Minibinder variants against a bacterial mobilisation domain-containing protein

Target, a bacterial mobilisation domain-containing protein from Oscillospiraceae: MPYKKDRIKKLIGFTPEEWEMICRKSEAAKLRTGTFIRRMALNGELKFFNLKEISALKRAFLSIGYNLNQIAEIANSSGSVYQKDIEDMQKEFKYFRLAMQNYTFEISPTLFK

Starting minibinder, 67 residues: DDYDKEYVQELFDEAEELVEENPESEDLAGVVSSIREVSDIFEETGLFDEIKEPIARLLKSFIEDYQ

In silico complex, binder last:
């Protein structure tokens, strides 16, 4: 079998802050940094949404998370048998959030404290 | 696919009825209207097939919790 190279190599510059963030995200995803960069570039969402649509999705996503958190707080304060049902909704919202990550920038987790 | 557009619309109709039956809960209205906004954006961009199952699952969970 003829030997062949399996990858094209390019030099790409990052600021130190950009590189640290990329490394943190790849480590959280349990991927080597090169693999993470390739996956995000190949599956990135910029080609599907314009900036106005991304902003609207972020607002809607934050609204869902906020309102589910308010519902969960009410259920907790009442000692409610609905606690499992609220946890199931939050789990489904987690899957919804993950589906959006394939098409948008990561939504900030600080809004779900 | 079990989650076609008509089925998801039925889930929205049912969820919106629950919101109307609970007018004092702004949180319920906020959840459903925001899910609708996400669904509309994905539909307008031709990507509804990518989000229809997560949307349906979230709406079903909401409906079950608020019977």
């Amino acid at each position: 079998m003829p030997y062949k190279k399996d990858r094209i190599k390019k030099l790409i510059g990052f600021t130190p802050e950009e590189w640290e963030m990329i490394c943190r995200k790849s480590e959280a995803a349990k991927l080597r940094t090169g693999t993470f960069i390739r996956r995000m570039a190949l599956n990135g969402e910029l080609k599907f949404f314009n900036l106005k649509e991304i902003s609207a999705l972020k607002r809607a996503f934050l609204s869902i998370g906020y309102n589910l958190n308010q519902i969960a707080e009410i259920a907790n304060s009442s000692g409610s048998v609905y606690q499992k049902d609220i946890e199931d909704m939050q789990k489904e919202f987690k899957y919804f959030r993950l589906a959006m990550q394939n098409y948008t920038f990561e939504i900030s987790p600080t809004l779900f404290k | 696919d079990d989650y076609d557009k008509e089925y998801v619309q039925e889930l929205f109709d049912e969820a919106e009825e629950l919101v109307e039956e609970n007018p004092e809960s702004e949180d319920l209205a906020g959840v459903v209207s925001s899910i609708r906004e996400v669904s509309d954006i994905f539909e307008e961009t031709g990507l509804f097939d990518e989000i229809k199952e997560p949307i349906a699952r979230l709406l079903k969970s909401f409906i079950e919790d608020y019977q």

The site was a mostly helical face of the target, where nonpolar residues such as F49, L57, I64, L68, M89 and F96 lay alongside polar and acidic ones. The binder met it with its second and third helices. All structures and changes in binding described here were computed, not measured. Each candidate carried one mutation on the running best and was compared with it.

D27Q was predicted to improve binding greatly and became the running best. In the binder's second helix, aspartate had rested against target N67, Q70 and I71. Glutamine kept N67 and I71, while binder E37 gained a salt bridge to target R59. A longer side chain may suit this partly polar patch, though the contacts did not explain so large a gain.

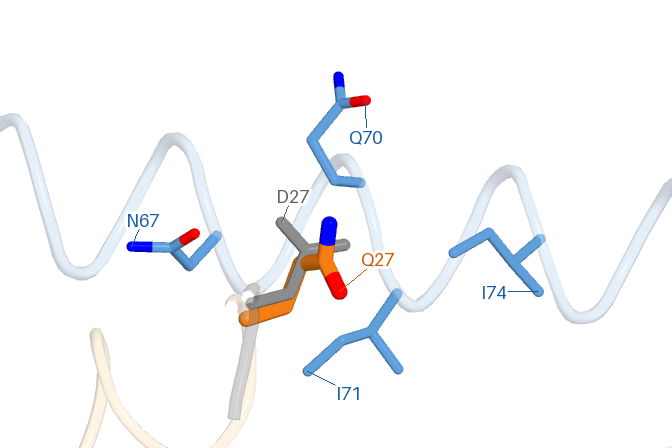
D27Q, with the old side chain in gray, the new one in orange, and target N67, Q70, I71 and I74 in blue. These views use one predicted model apiece and draw its polar contacts as dashes; the text follows the consensus of the predictions, so the two can differ.

I41Y was predicted to impair binding severely. This second-helix isoleucine had nestled among target F49, E53, A56 and L57, and with tyrosine the binder could not be placed reliably. The large ring and its hydroxyl probably did not fit a space suited to a smaller aliphatic group.

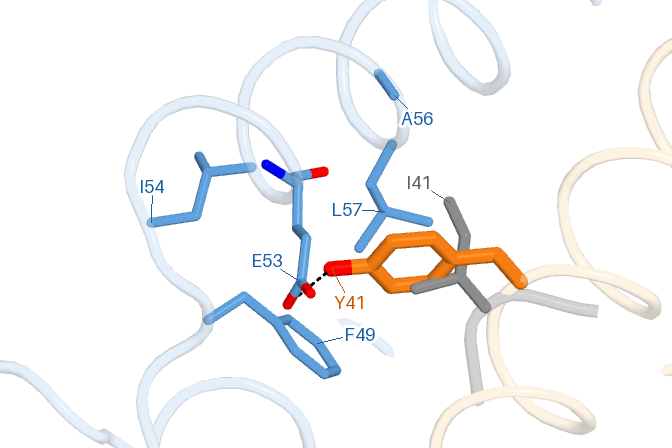
I41Y among target F49, E53, I54, A56 and L57.

D65L, in the third helix, was predicted to improve binding and was carried forward. The binder's aspartate had sat close to the like charges of target D85 and D88. Leucine still lay against target D85 and M89, so relief of repulsion was the likely benefit. Elsewhere, binder L47 gained target F48 and binder F62 gained target L68, although the salt bridge to target R59 disappeared.

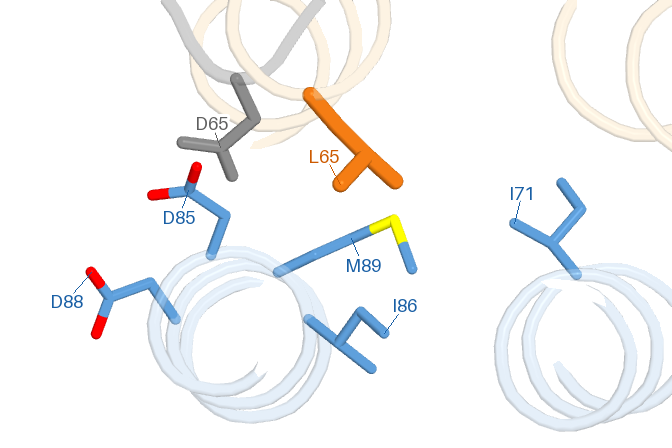
D65L beside target I71, D85, I86, D88 and M89.

With S34R, predicted binding was impaired. The second-helix serine had touched target A60 and I64 and hydrogen-bonded to S63. Arginine preserved all of this, but binder V31 lost target N67 and binder I35 lost target I64, among other shifts. Its bulk may have eased neighbouring residues off the surface.

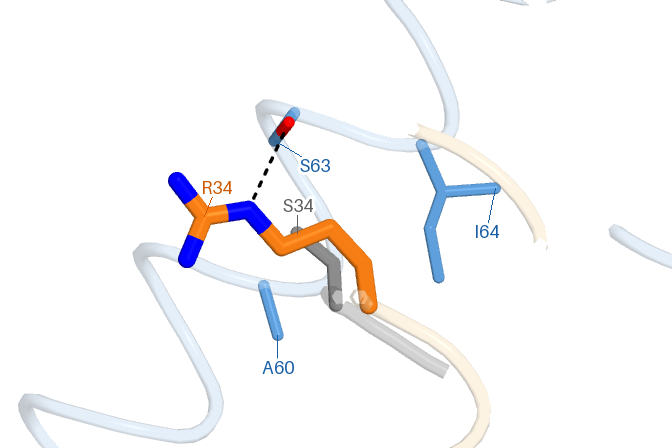
S34R with target A60, S63 and I64.

I55E was predicted to impair binding sharply. Isoleucine had leaned on target F96 from the third helix, whereas the glutamate variant gave no dependable model of the complex. A carboxylate is costly to remove from water, and a phenyl ring would probably offer little in return.

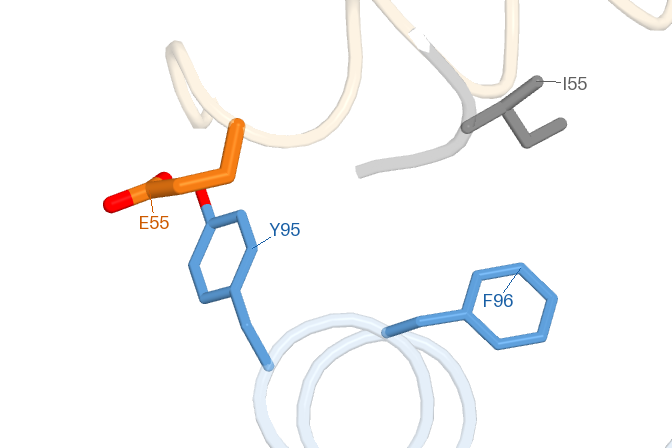
I55E laid onto the earlier design's pose, near target Y95 and F96.

E37I left predicted binding about the same and was not kept. The second-helix glutamate had only grazed target A56 and A60. Isoleucine settled against A60, but contacts elsewhere were both gained and lost, and the added nonpolar surface brought no clear advantage.

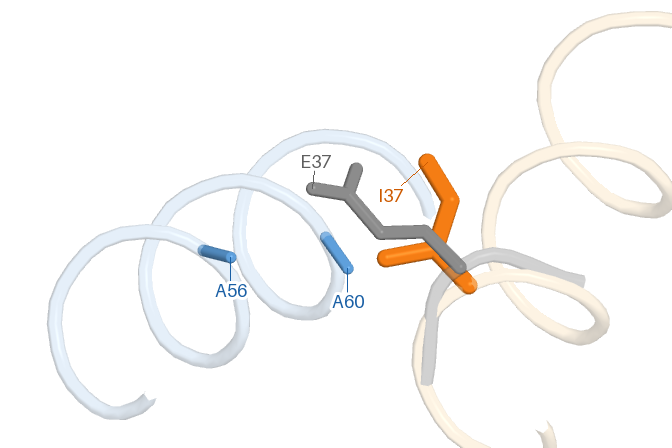
E37I next to target A56 and A60.

E50D also made little difference to predicted binding, so the glutamate stayed. Both acids, in the third helix, touched and hydrogen-bonded to target Y103. Aspartate added a salt bridge to target K47, but such pairs often contribute little when water competes for them, which may have applied here.

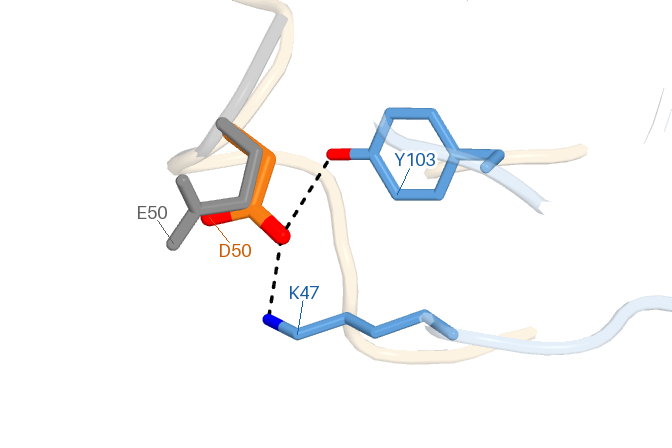
E50D with target K47 and Y103.

For I35K, the prediction was a large impairment of binding. Isoleucine in the second helix had met target I64, and no trustworthy bound arrangement emerged with lysine. The mutation probably forced a charge into a place that needed hydrocarbon against hydrocarbon.

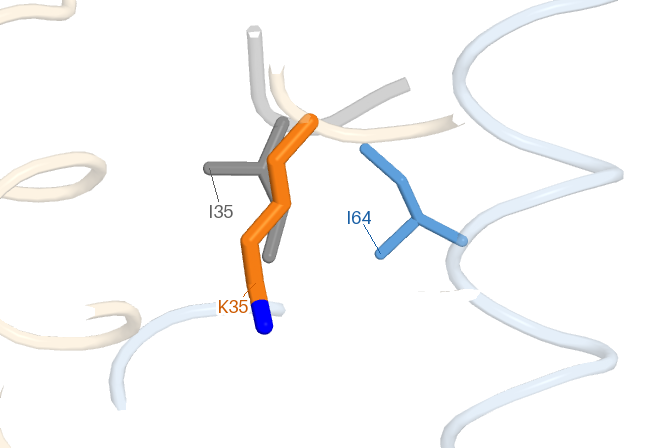
I35K beside target I64.

D1M was predicted to leave binding essentially unchanged and was set aside. Neither residue, in the loop at the binder's N-terminus, made lasting contact with the target, which presumably explained the indifference.

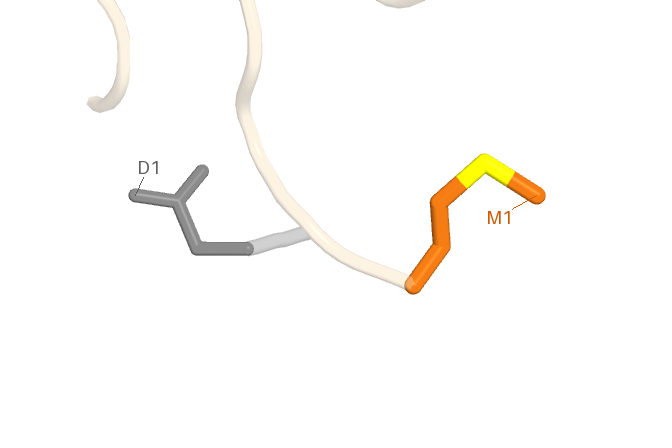
D1M, with the old binder laid onto the new pose and no target residue close enough to draw.

L47S was predicted to impair binding greatly. Early in the third helix, leucine had covered target F48 and F49, and with serine the binder's placement became uncertain. A small polar side chain probably could not shield these aromatic rings.

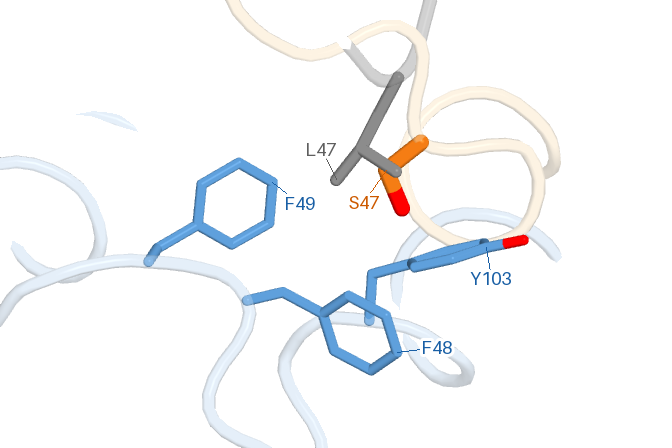
L47S laid onto the earlier design's pose, with target F48, F49 and Y103.

Q27Y had no appreciable effect on predicted binding, and glutamine was retained. Glutamine touched target N67, Q70 and I71 in the running best, and tyrosine extended that reach to Y66 and I74. The position evidently had room for a ring without rewarding the wider footprint.

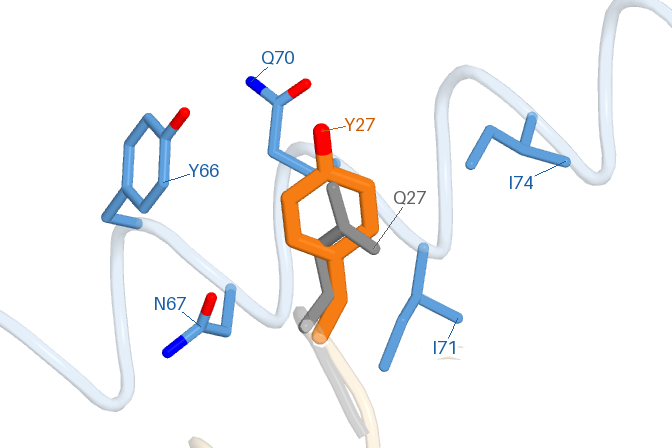
Q27Y against target Y66, N67, Q70, I71 and I74.

S61Q was predicted to impair binding. Serine in the third helix had contacted target M89, and glutamine reached D88 and E92 as well. However, binder P54 and R57 both lost target Y95, suggesting that the larger residue disturbed the seating of the helix.

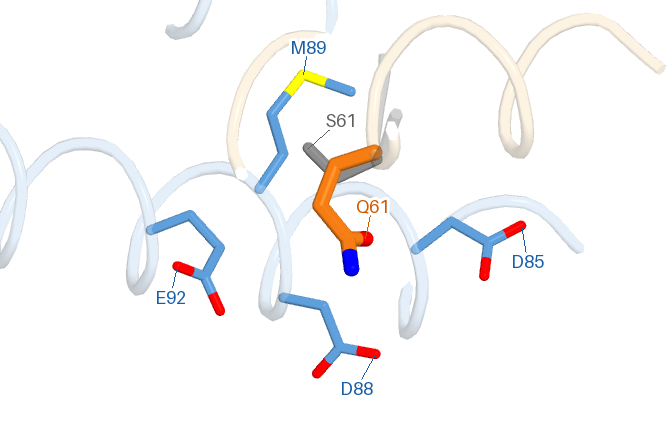
S61Q near target D85, D88, M89 and E92.

Predicted binding held roughly steady with L65M, which was not adopted. Methionine kept leucine's contacts with target D85 and M89 and added V81. The similar result fitted the idea that losing the negative charge mattered more here than the exact nonpolar shape.

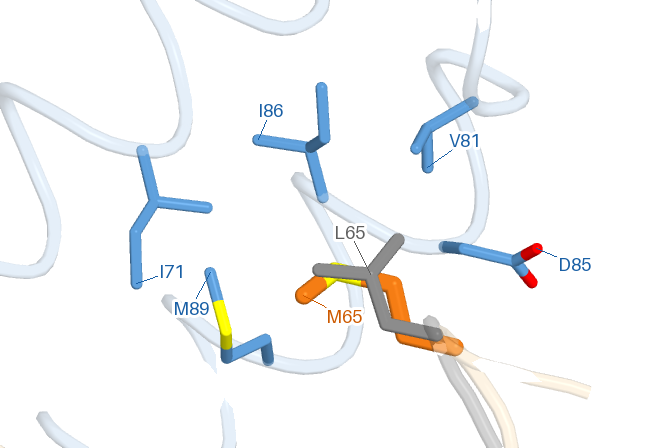
L65M with target I71, V81, D85, I86 and M89.

F62L was predicted to improve binding and joined the running best. The third-helix phenylalanine had pressed on target L68 and M89, while leucine only brushed these and I71. Meanwhile, binder S61 gained target E92 and binder L65 gained target V81. Removing the ring may have let the surrounding helix sit more snugly, even as position 62 itself touched less.

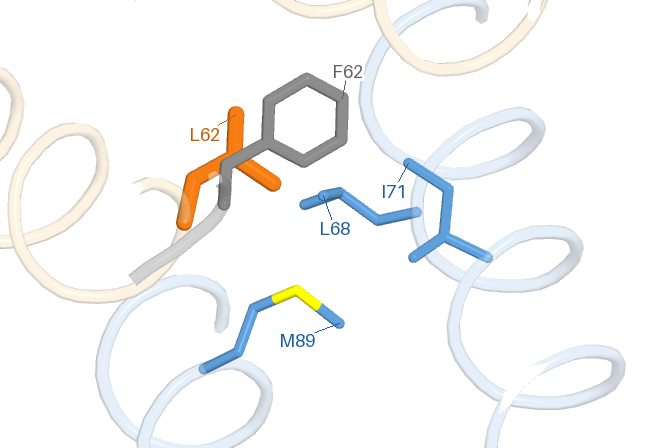
F62L facing target L68, I71 and M89.

G30N was about neutral for predicted binding and was left out. Glycine in the second helix had scarcely reached target S63 and N67. Asparagine made firmer contact with N67, but this polar pairing apparently added little.

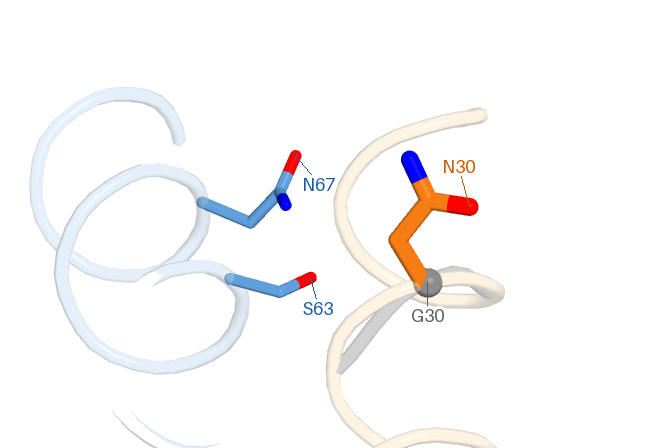
G30N beside target S63 and N67.

Q27E was predicted neither to improve nor to impair binding noticeably, so glutamine remained. Both side chains lay against target N67, Q70 and I71. Since restoring a negative charge was tolerated, the earlier gain from D27Q probably owed more to side-chain length, or to replacing a poor helix former, than to neutrality.

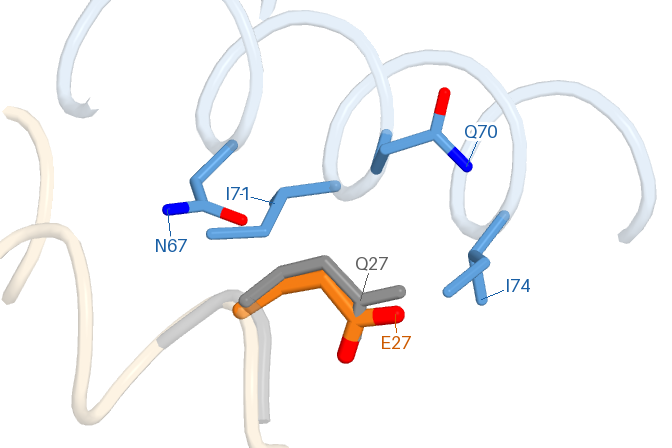
Q27E with target N67, Q70, I71 and I74.

The best design overall was D27Q/F62L/D65L, which had a confidently modelled interface and was predicted to bind far better than the start. Its sequence was: DDYDKEYVQELFDEAEELVEENPESEQLAGVVSSIREVSDIFEETGLFDEIKEPIARLLKSLIELYQ

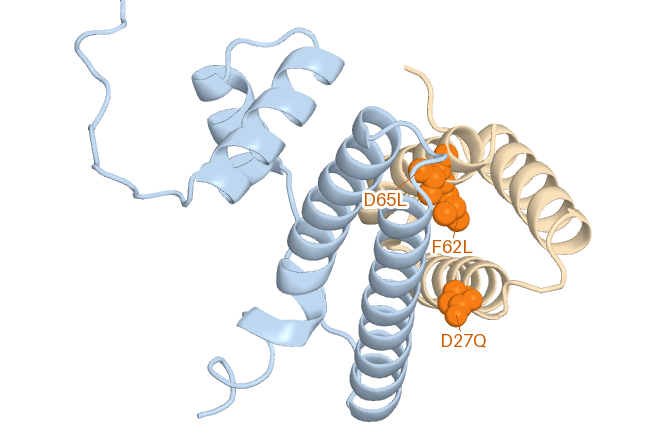
The whole final complex, with the target in pale blue, the binder in pale orange and the D27Q/F62L/D65L side chains as orange spheres.

The predictions favored a binder that met the target's nonpolar surface with aliphatic side chains: binder I35 on target I64, binder I41 against target F49 and L57, binder L47 on target F49, and binder I55 on target F96. The charged, small polar or bulky replacements tried at these positions were the most damaging. Binder V31, V38, F42, I51 and L58 extended this surface, and binder R57 paired with target E92, but none of these was varied.

Around that core, the predictions favored a residue longer than aspartate at binder position 27, leucine or methionine at 65, leucine over phenylalanine at 62, and small serines at 34 and 61. They argued against an acid near target D85 and D88, and against long side chains that gained contacts at their neighbours' expense.